# Reading a minibinder interface with elongation factor 1-beta

The target is elongation factor 1-beta from an unclassified Candidatus Bathyarchaeota, possibly a single domain of it: MGKLFVSMKVFPSDVNIDLEGLKERIKQALPESASMRKIQEEPVAFGLVALILHIVIPEEESGIMDLLEDRIKSVEGVSQVETLAMGRI

The starting design is an 88-residue minibinder: GKISYEELRPYFDELQRISKHLGEIRVVVSAFAKRTKKEGSADIKEAIEFAKWVMRKAQGEPEPDRKKLIKGANKLEKFLEKKLKENN

Co-folded model of the target and the binder:
Amino acid sequence: MGKLFVSMKVFPSDVNIDLEGLKERIKQALPESASMRKIQEEPVAFGLVALILHIVIPEEESGIMDLLEDRIKSVEGVSQVETLAMGRI
Amino acid sequence: GKISYEELRPYFDELQRISKHLGEIRVVVSAFAKRTKKEGSADIKEAIEFAKWVMRKAQGEPEPDRKKLIKGANKLEKFLEKKLKENN
């Protein structure tokens, strides 16, 4: 059973957003088959801090990447999501 | 020194329009404009650094967006440099 490691960058909608709250909302929004492994904070500019998500998903689940992106994009306080990398593990 | 949101708004509006589909640039422009609106003003030196940031990031964009971003940010920078000199 194959697994994919995915790194994603999430840009908050506001410099004043509660980052811990945003992390929890993202974790709660994940598809059941996705597993959050780590979240890192990355300062961007002018007080804006992005989140780098490290997620594992099943390789064989059709449409899982699209679902993952849609779920994260729909979280309140998320302005943009960028997939940084993917790889088999 | 400080500069009011109302004085910055035309420049923010232009940069937001140009960057509408440009990912990170859109997010940072929007966030800086929103913060400035909420606070009522921005620090002039920080706003100059914001304009410079936009110009640097524009280098990674294809034309015509690269040229439009650089022009819009340069207008903002020049305006801010003038304001900074007036406050000396």

The site on the target spans strands and loops. The strands supply nonpolar Phe11, Val44, Ala45 and Leu48, along with Lys9 and the stretch from Ser79 to Glu82. The loops add Ser13, Asp14, Val15 and Phe46. The binder faces this surface with its second and third helices.

All structures and binding effects described here are computed predictions, and none has been measured. Each round makes one substitution in the best design so far and is judged against that design.

## The target's loops and the binder's periphery

Q: Round 1 makes A42V, in a strand of the binder. What does a larger, branched side chain do here?

A: It is predicted to be tolerated, with no gain, so the starting design stays. Neither alanine nor valine keeps a lasting contact with the target, which probably explains the indifference.

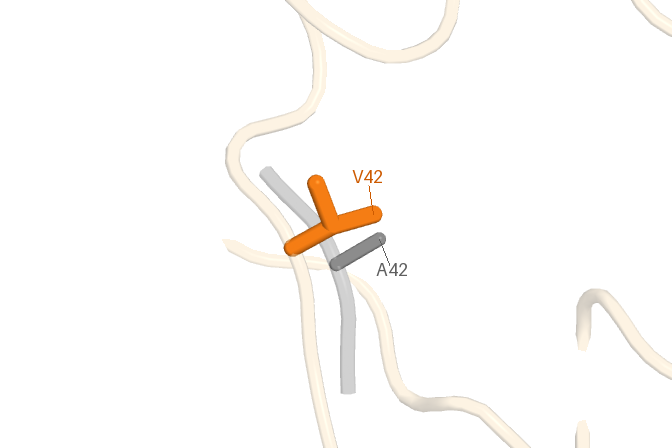
A42V is shown with the old side chain gray and the new one orange; target residues, blue in close-ups, are too distant to be drawn here. Throughout, dashed lines are the polar contacts of just the one model drawn; the text counts only contacts that most of the models share.

Q: Round 2 makes K34R in helix 2. Does it matter which residue carries the positive charge?

A: The exchange is predicted to be neutral, and it is not kept. The binder's Lys34 lies against the target's Asp14 and forms a salt bridge with it. Arginine instead donates a hydrogen bond to the target's backbone at Ser13, apparently trading one polar interaction for another of similar worth.

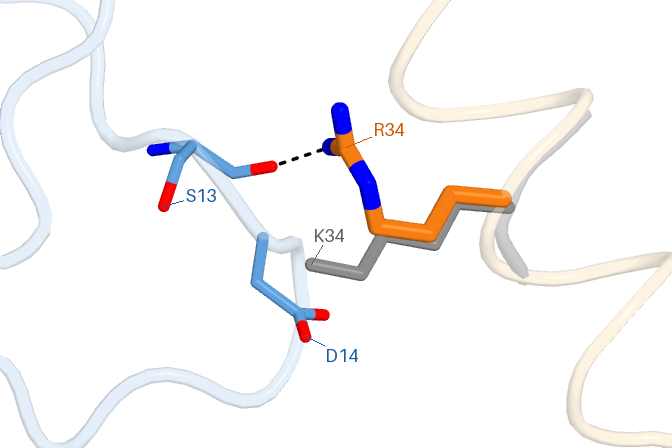
K34R is shown with the target's Ser13 and Asp14.

Q: In round 3, F32N replaces an aromatic ring in helix 2 with a small amide. What follows?

A: This is predicted to be severely damaging, and phenylalanine stays. The binder's Phe32 rests against the target's Phe46, whereas asparagine finds no stable partner. The binder's Val28 and Glu46 also lose Phe46, and its Ala31 loses the target's Leu48. The ring therefore seems to help seat a whole nonpolar patch.

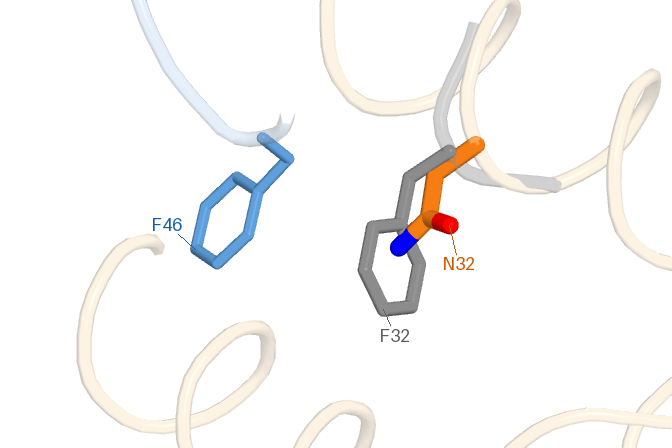
F32N is shown with the target's Phe46.

## Helix 3 and the target's Phe46

Q: Round 4 makes W53M in helix 3. Can one hydrophobic residue stand in for another?

A: Here the swap is predicted to be very damaging, and it is discarded. The binder's Trp53 covers the target's Ala45 and Phe46, and with methionine the binder can no longer be placed reliably. A thin, flexible chain probably cannot replace the broad, rigid face of an indole ring.

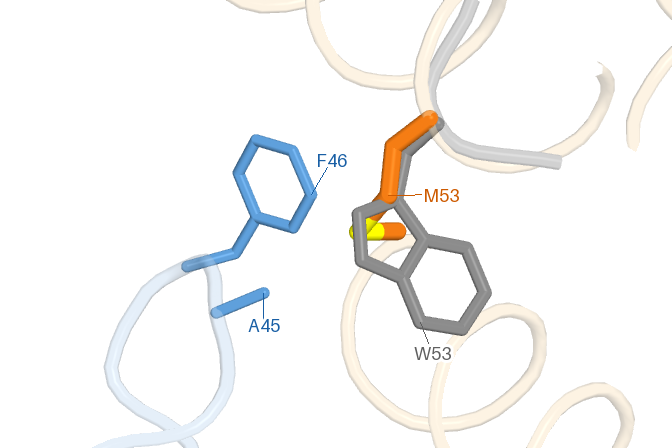
W53M appears beside the target's Ala45 and Phe46.

Q: What happens in round 5, when E49Y adds an aromatic ring to helix 3?

A: The substitution is predicted to be damaging and is dropped. The binder's Glu49 only grazes the target's Phe46. Tyrosine makes fuller contact, while the binder's Arg26 loses its hydrogen bond to the target's Ser79 backbone. These changes do not establish a cause, but they show that added contact need not improve a design.

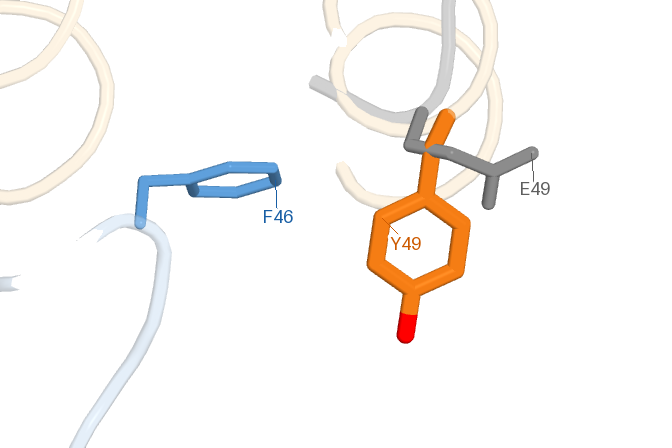
E49Y appears beside the target's Phe46.

Q: Round 6 trims another helix 3 glutamate with E46A. How does the design fare?

A: The trim is predicted to be damaging, so glutamate remains. The binder's Glu46 lies along the target's Phe46, which alanine scarcely reaches. Glutamate has two methylene groups beneath its charge, and that length may help cover the ring.

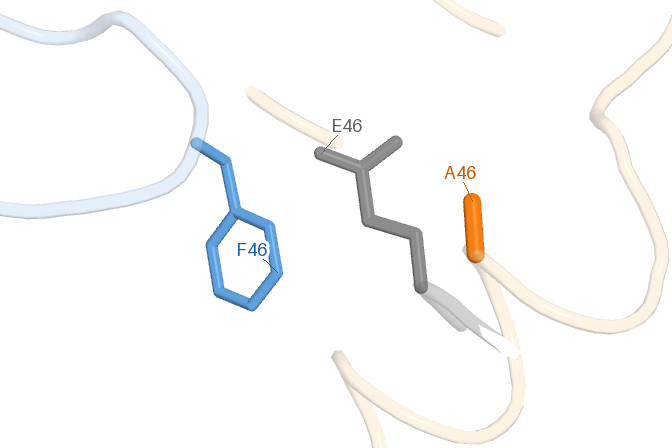
The binder's E46A is shown with the target's Phe46.

## Along the face of helix 2

Q: Round 7 makes V27H in helix 2. What comes of a larger, more polar side chain?

A: It is predicted to be severely damaging and is rejected. The binder's Val27 sits against the target's Phe11 and Gln80, and histidine leaves the modelled complex without a dependable arrangement. Too little room for the ring is a plausible reason, though its polarity could also contribute.

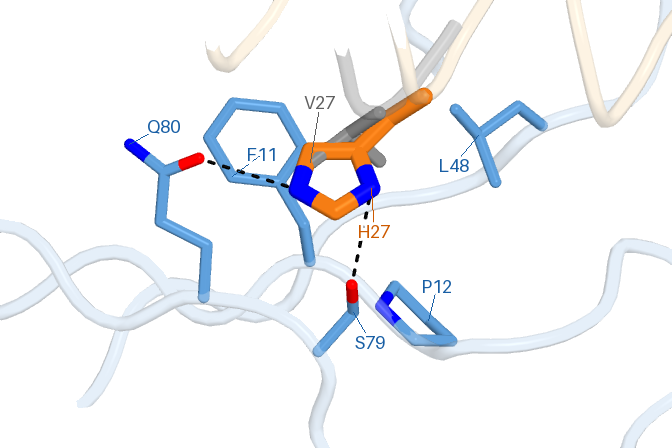
V27H is shown among the target's Phe11, Pro12, Leu48, Ser79 and Gln80.

Q: In round 8, E24I turns an acidic residue of helix 2 into a hydrophobic one. What is the effect?

A: The effect is predicted to be damaging, and glutamate is retained. Both side chains contact the target's Phe11 and Val44, although with isoleucine the binder's Arg26 loses its hydrogen bond to the target's Ser79 backbone. Isoleucine might seem suited to those nonpolar neighbours, and the contacts do not clearly explain its poorer showing.

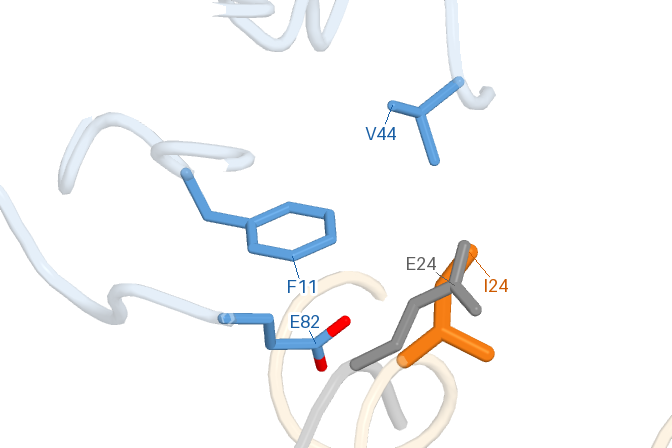
E24I is shown with the target's Phe11, Val44 and Glu82.

Q: Round 9 makes R35K, farther along helix 2. How does lysine compare with arginine?

A: Lysine is predicted to be tolerated, without earning a place. The binder's Arg35 touches the target's Val15 and hydrogen-bonds to the backbone of its Phe46. Lysine keeps only the Val15 contact, suggesting that the hydrogen bond adds little.

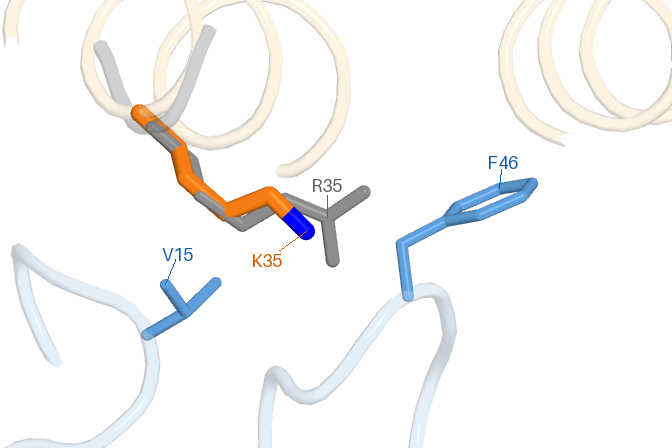
R35K appears with the target's Val15 and Phe46.

Q: Round 10 returns to binder position 27 with V27A. What comes of a smaller side chain?

A: It is predicted to be advantageous, and V27A enters the best design so far. Alanine still touches the target's Phe11 and Gln80, and the binder's Glu24 gains a backbone hydrogen bond with the target's Glu82. The binder's Arg26 now leans against Gln80, giving up its hydrogen bonds to that residue and to the target's Ser79 backbone.

Alanine outperforms valine, which far outperforms histidine, so a small residue may let the helix settle more comfortably on the strands. The Ser79 bond also looks dispensable, making its loss a weak explanation for rounds 5 and 8.

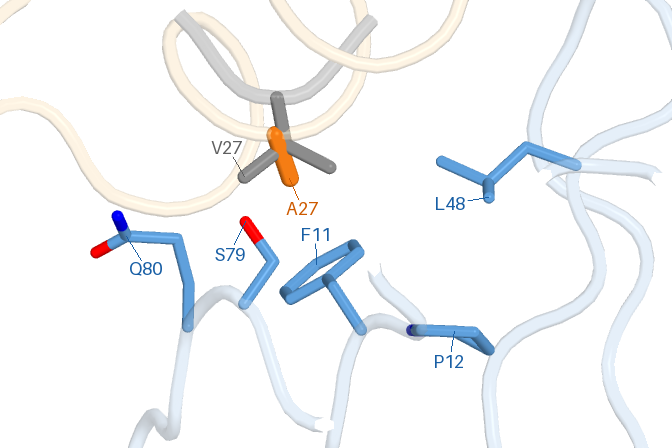
V27A is shown among the target's Phe11, Pro12, Leu48, Ser79 and Gln80.

Q: Round 11 makes E24D in the design carrying V27A. How much does one methylene group matter?

A: Removing it is predicted to be highly damaging, so the binder keeps Glu24. Glutamate reaches the target's Phe11 and Val44 and has the backbone hydrogen bond with Glu82. Aspartate keeps Phe11 and gains a salt bridge with the target's Lys9, but loses Val44 and the hydrogen bond, and brings its negative charge close to Glu82.

Elsewhere, the binder's Arg26 regains a hydrogen bond to the target's Gln80 and its Val28 reaches the target's Ala45, while its Ala27 and Lys34 lose their packing with Gln80 and Asp14, respectively. Repulsion and lost packing probably outweigh the gains.

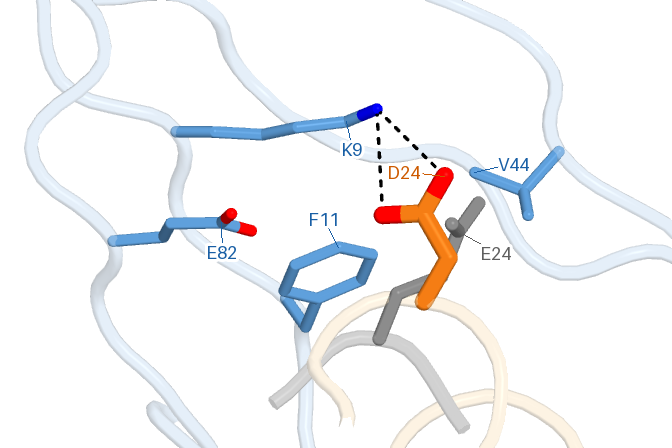
E24D is shown with the target's Lys9, Phe11, Val44 and Glu82.

Q: In round 12, G23S gives a glycine in helix 2 a small side chain. What does that do?

A: The addition is predicted to be advantageous and is carried forward with V27A. The binder's Gly23 brushes the target's Gln80 and Glu82, and serine extends this light contact to Phe11 and Val81. The binder's Val28 gains the target's Ala45, while its Glu24 loses the backbone hydrogen bond with Glu82. Serine may fill a small gap or steady the helix, being less flexible than glycine, but such faint contacts leave the reason open.

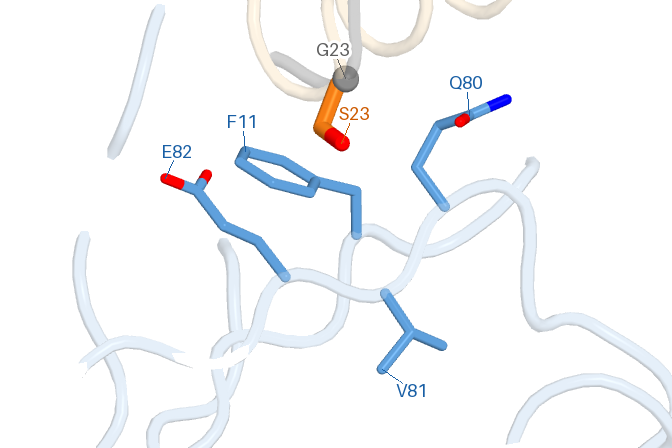
G23S is shown with the target's Phe11, Gln80, Val81 and Glu82.

## Charged positions in and around the interface

Q: Round 13 makes K67R in helix 4. Does the design respond?

A: The substitution is predicted to be neutral and is left behind. Neither residue engages the target consistently, and the charge is unchanged, so there is little apparent reason for a difference.

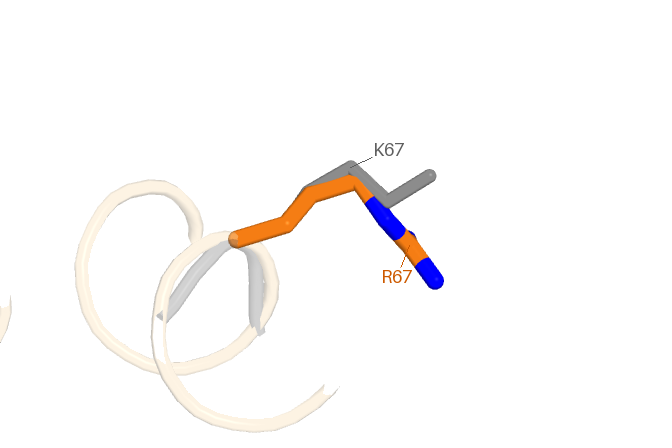
K67R is shown with no target residue near enough to be drawn.

Q: Round 14 shortens an acidic side chain in helix 3 with E49D. What is the result?

A: Aspartate is predicted to be tolerated, leaving the best design so far unchanged. It meets the target's Phe46 more fully than the binder's Glu49 does. Tyrosine does so too and fares worse, so contact with the ring cannot alone decide the outcome. Modest size or negative charge may suit this position.

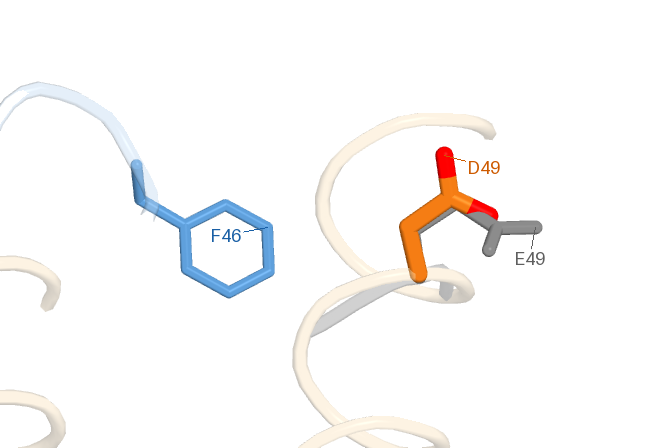
E49D appears beside the target's Phe46.

Q: Round 15 tries E24D with Ser23 now beside it in the binder. Does the new neighbour change the answer?

A: E24D is again predicted to be highly damaging and is rejected. Aspartate once more touches the target's Phe11, pairs with Lys9, misses Val44 and sits near Glu82, while the binder's Ala27 loses the target's Gln80. This time there is no backbone hydrogen bond with Glu82 to lose, which strengthens the case for shorter reach and charge repulsion as the causes.

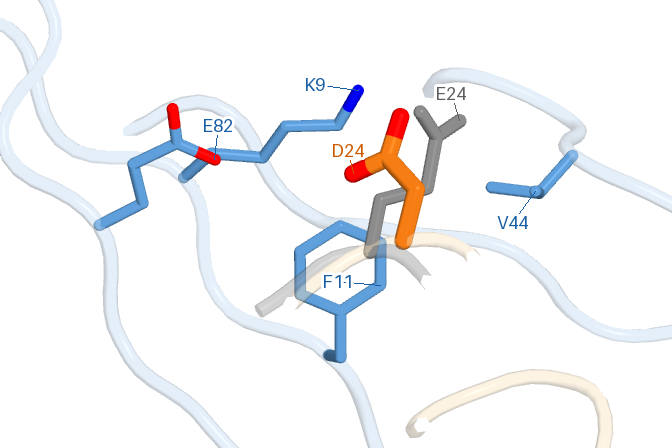
E24D appears among the target's Lys9, Phe11, Val44 and Glu82.

Q: In round 16, K45A removes a positive charge from helix 3. What follows?

A: The removal is predicted to be tolerated, but it brings no benefit and is not adopted. Binder position 45 has no persistent partner on the target as either lysine or alanine, so its side chain seems to matter little to the interface.

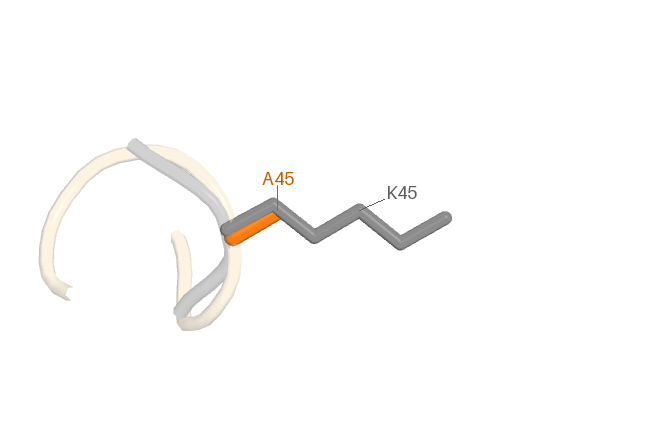
The binder's K45A is shown with no target residue close enough to appear.

## The target's Leu48 and Phe46

Q: Round 17 makes A31E in helix 2. How does a longer, charged residue fare?

A: It is predicted to be severely damaging, and alanine stays. The binder's Ala31 nestles against the target's Leu48. Glutamate instead contacts the target's Val15 and approaches the like charge of Asp14. The binder's Lys34 gains a hydrogen bond to the target's Ser13 backbone, but its Ala27 and Arg35 lose Gln80 and Val15, respectively. Bulk and repulsion probably both disturb the fit.

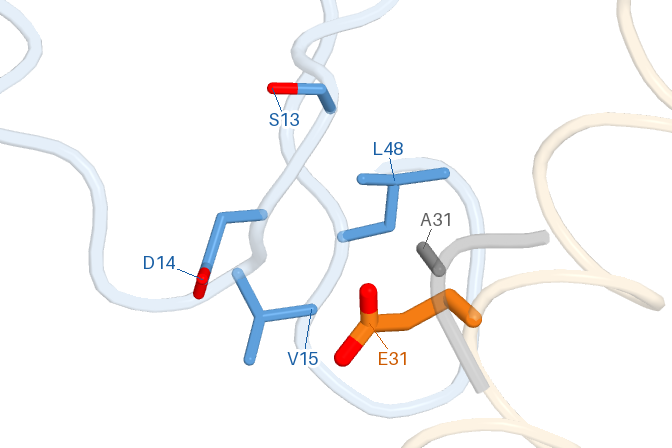
A31E is shown with the target's Ser13, Asp14, Val15 and Leu48.

Q: Round 18 makes F50D in helix 3. What happens when an acid replaces this ring?

A: The replacement is predicted to be very damaging and is discarded. The binder's Phe50 presses against the target's Phe46, and with aspartate no trustworthy placement of the binder emerges. A short, charged group that favors water is probably a poor cover for an aromatic ring.

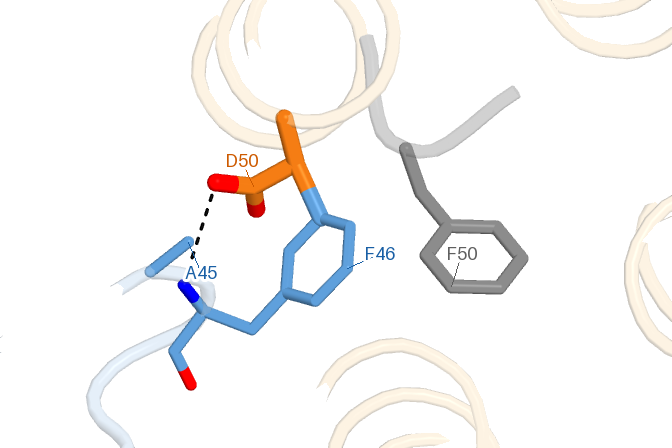
F50D is shown with the target's Ala45 and Phe46.

## The whole interface

The best design overall carries G23S and V27A. It is predicted to be far better than the start, and its interface is modelled with confidence.

Its sequence is: GKISYEELRPYFDELQRISKHLSEIRAVVSAFAKRTKKEGSADIKEAIEFAKWVMRKAQGEPEPDRKKLIKGANKLEKFLEKKLKENN

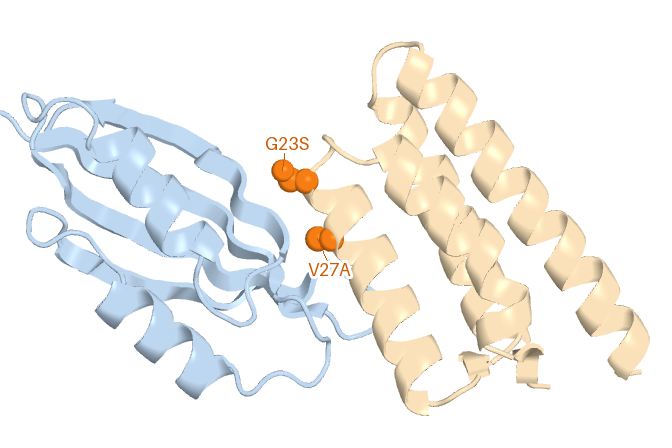
The final complex is shown with the target pale blue, the binder pale orange and the side chains changed by G23S and V27A as orange spheres.

The predictions favor a binder that surrounds the target's Phe46 with aromatic side chains. The binder's Phe32, Phe50 and Trp53 each fare far better than the one replacement tried. Its Val28 and Glu46 complete that patch, with glutamate preferred to alanine at position 46.

Where helix 2 crosses the target's Phe11, Gln80 and Leu48, the predictions favor small binder residues: serine at 23 and alanine at 27 and 31. At binder position 24 they prefer glutamate, which reaches the target's Phe11 and Val44, to either aspartate or isoleucine. Lysine and arginine serve about equally at binder positions 34 and 35, and the substitutions tried at 42, 45 and 67 make little difference.

The predictions argue against removing any of the three aromatic side chains, adding bulk at binder position 27, placing tyrosine at 49, or bringing an acidic group close to the target's Asp14 or Glu82.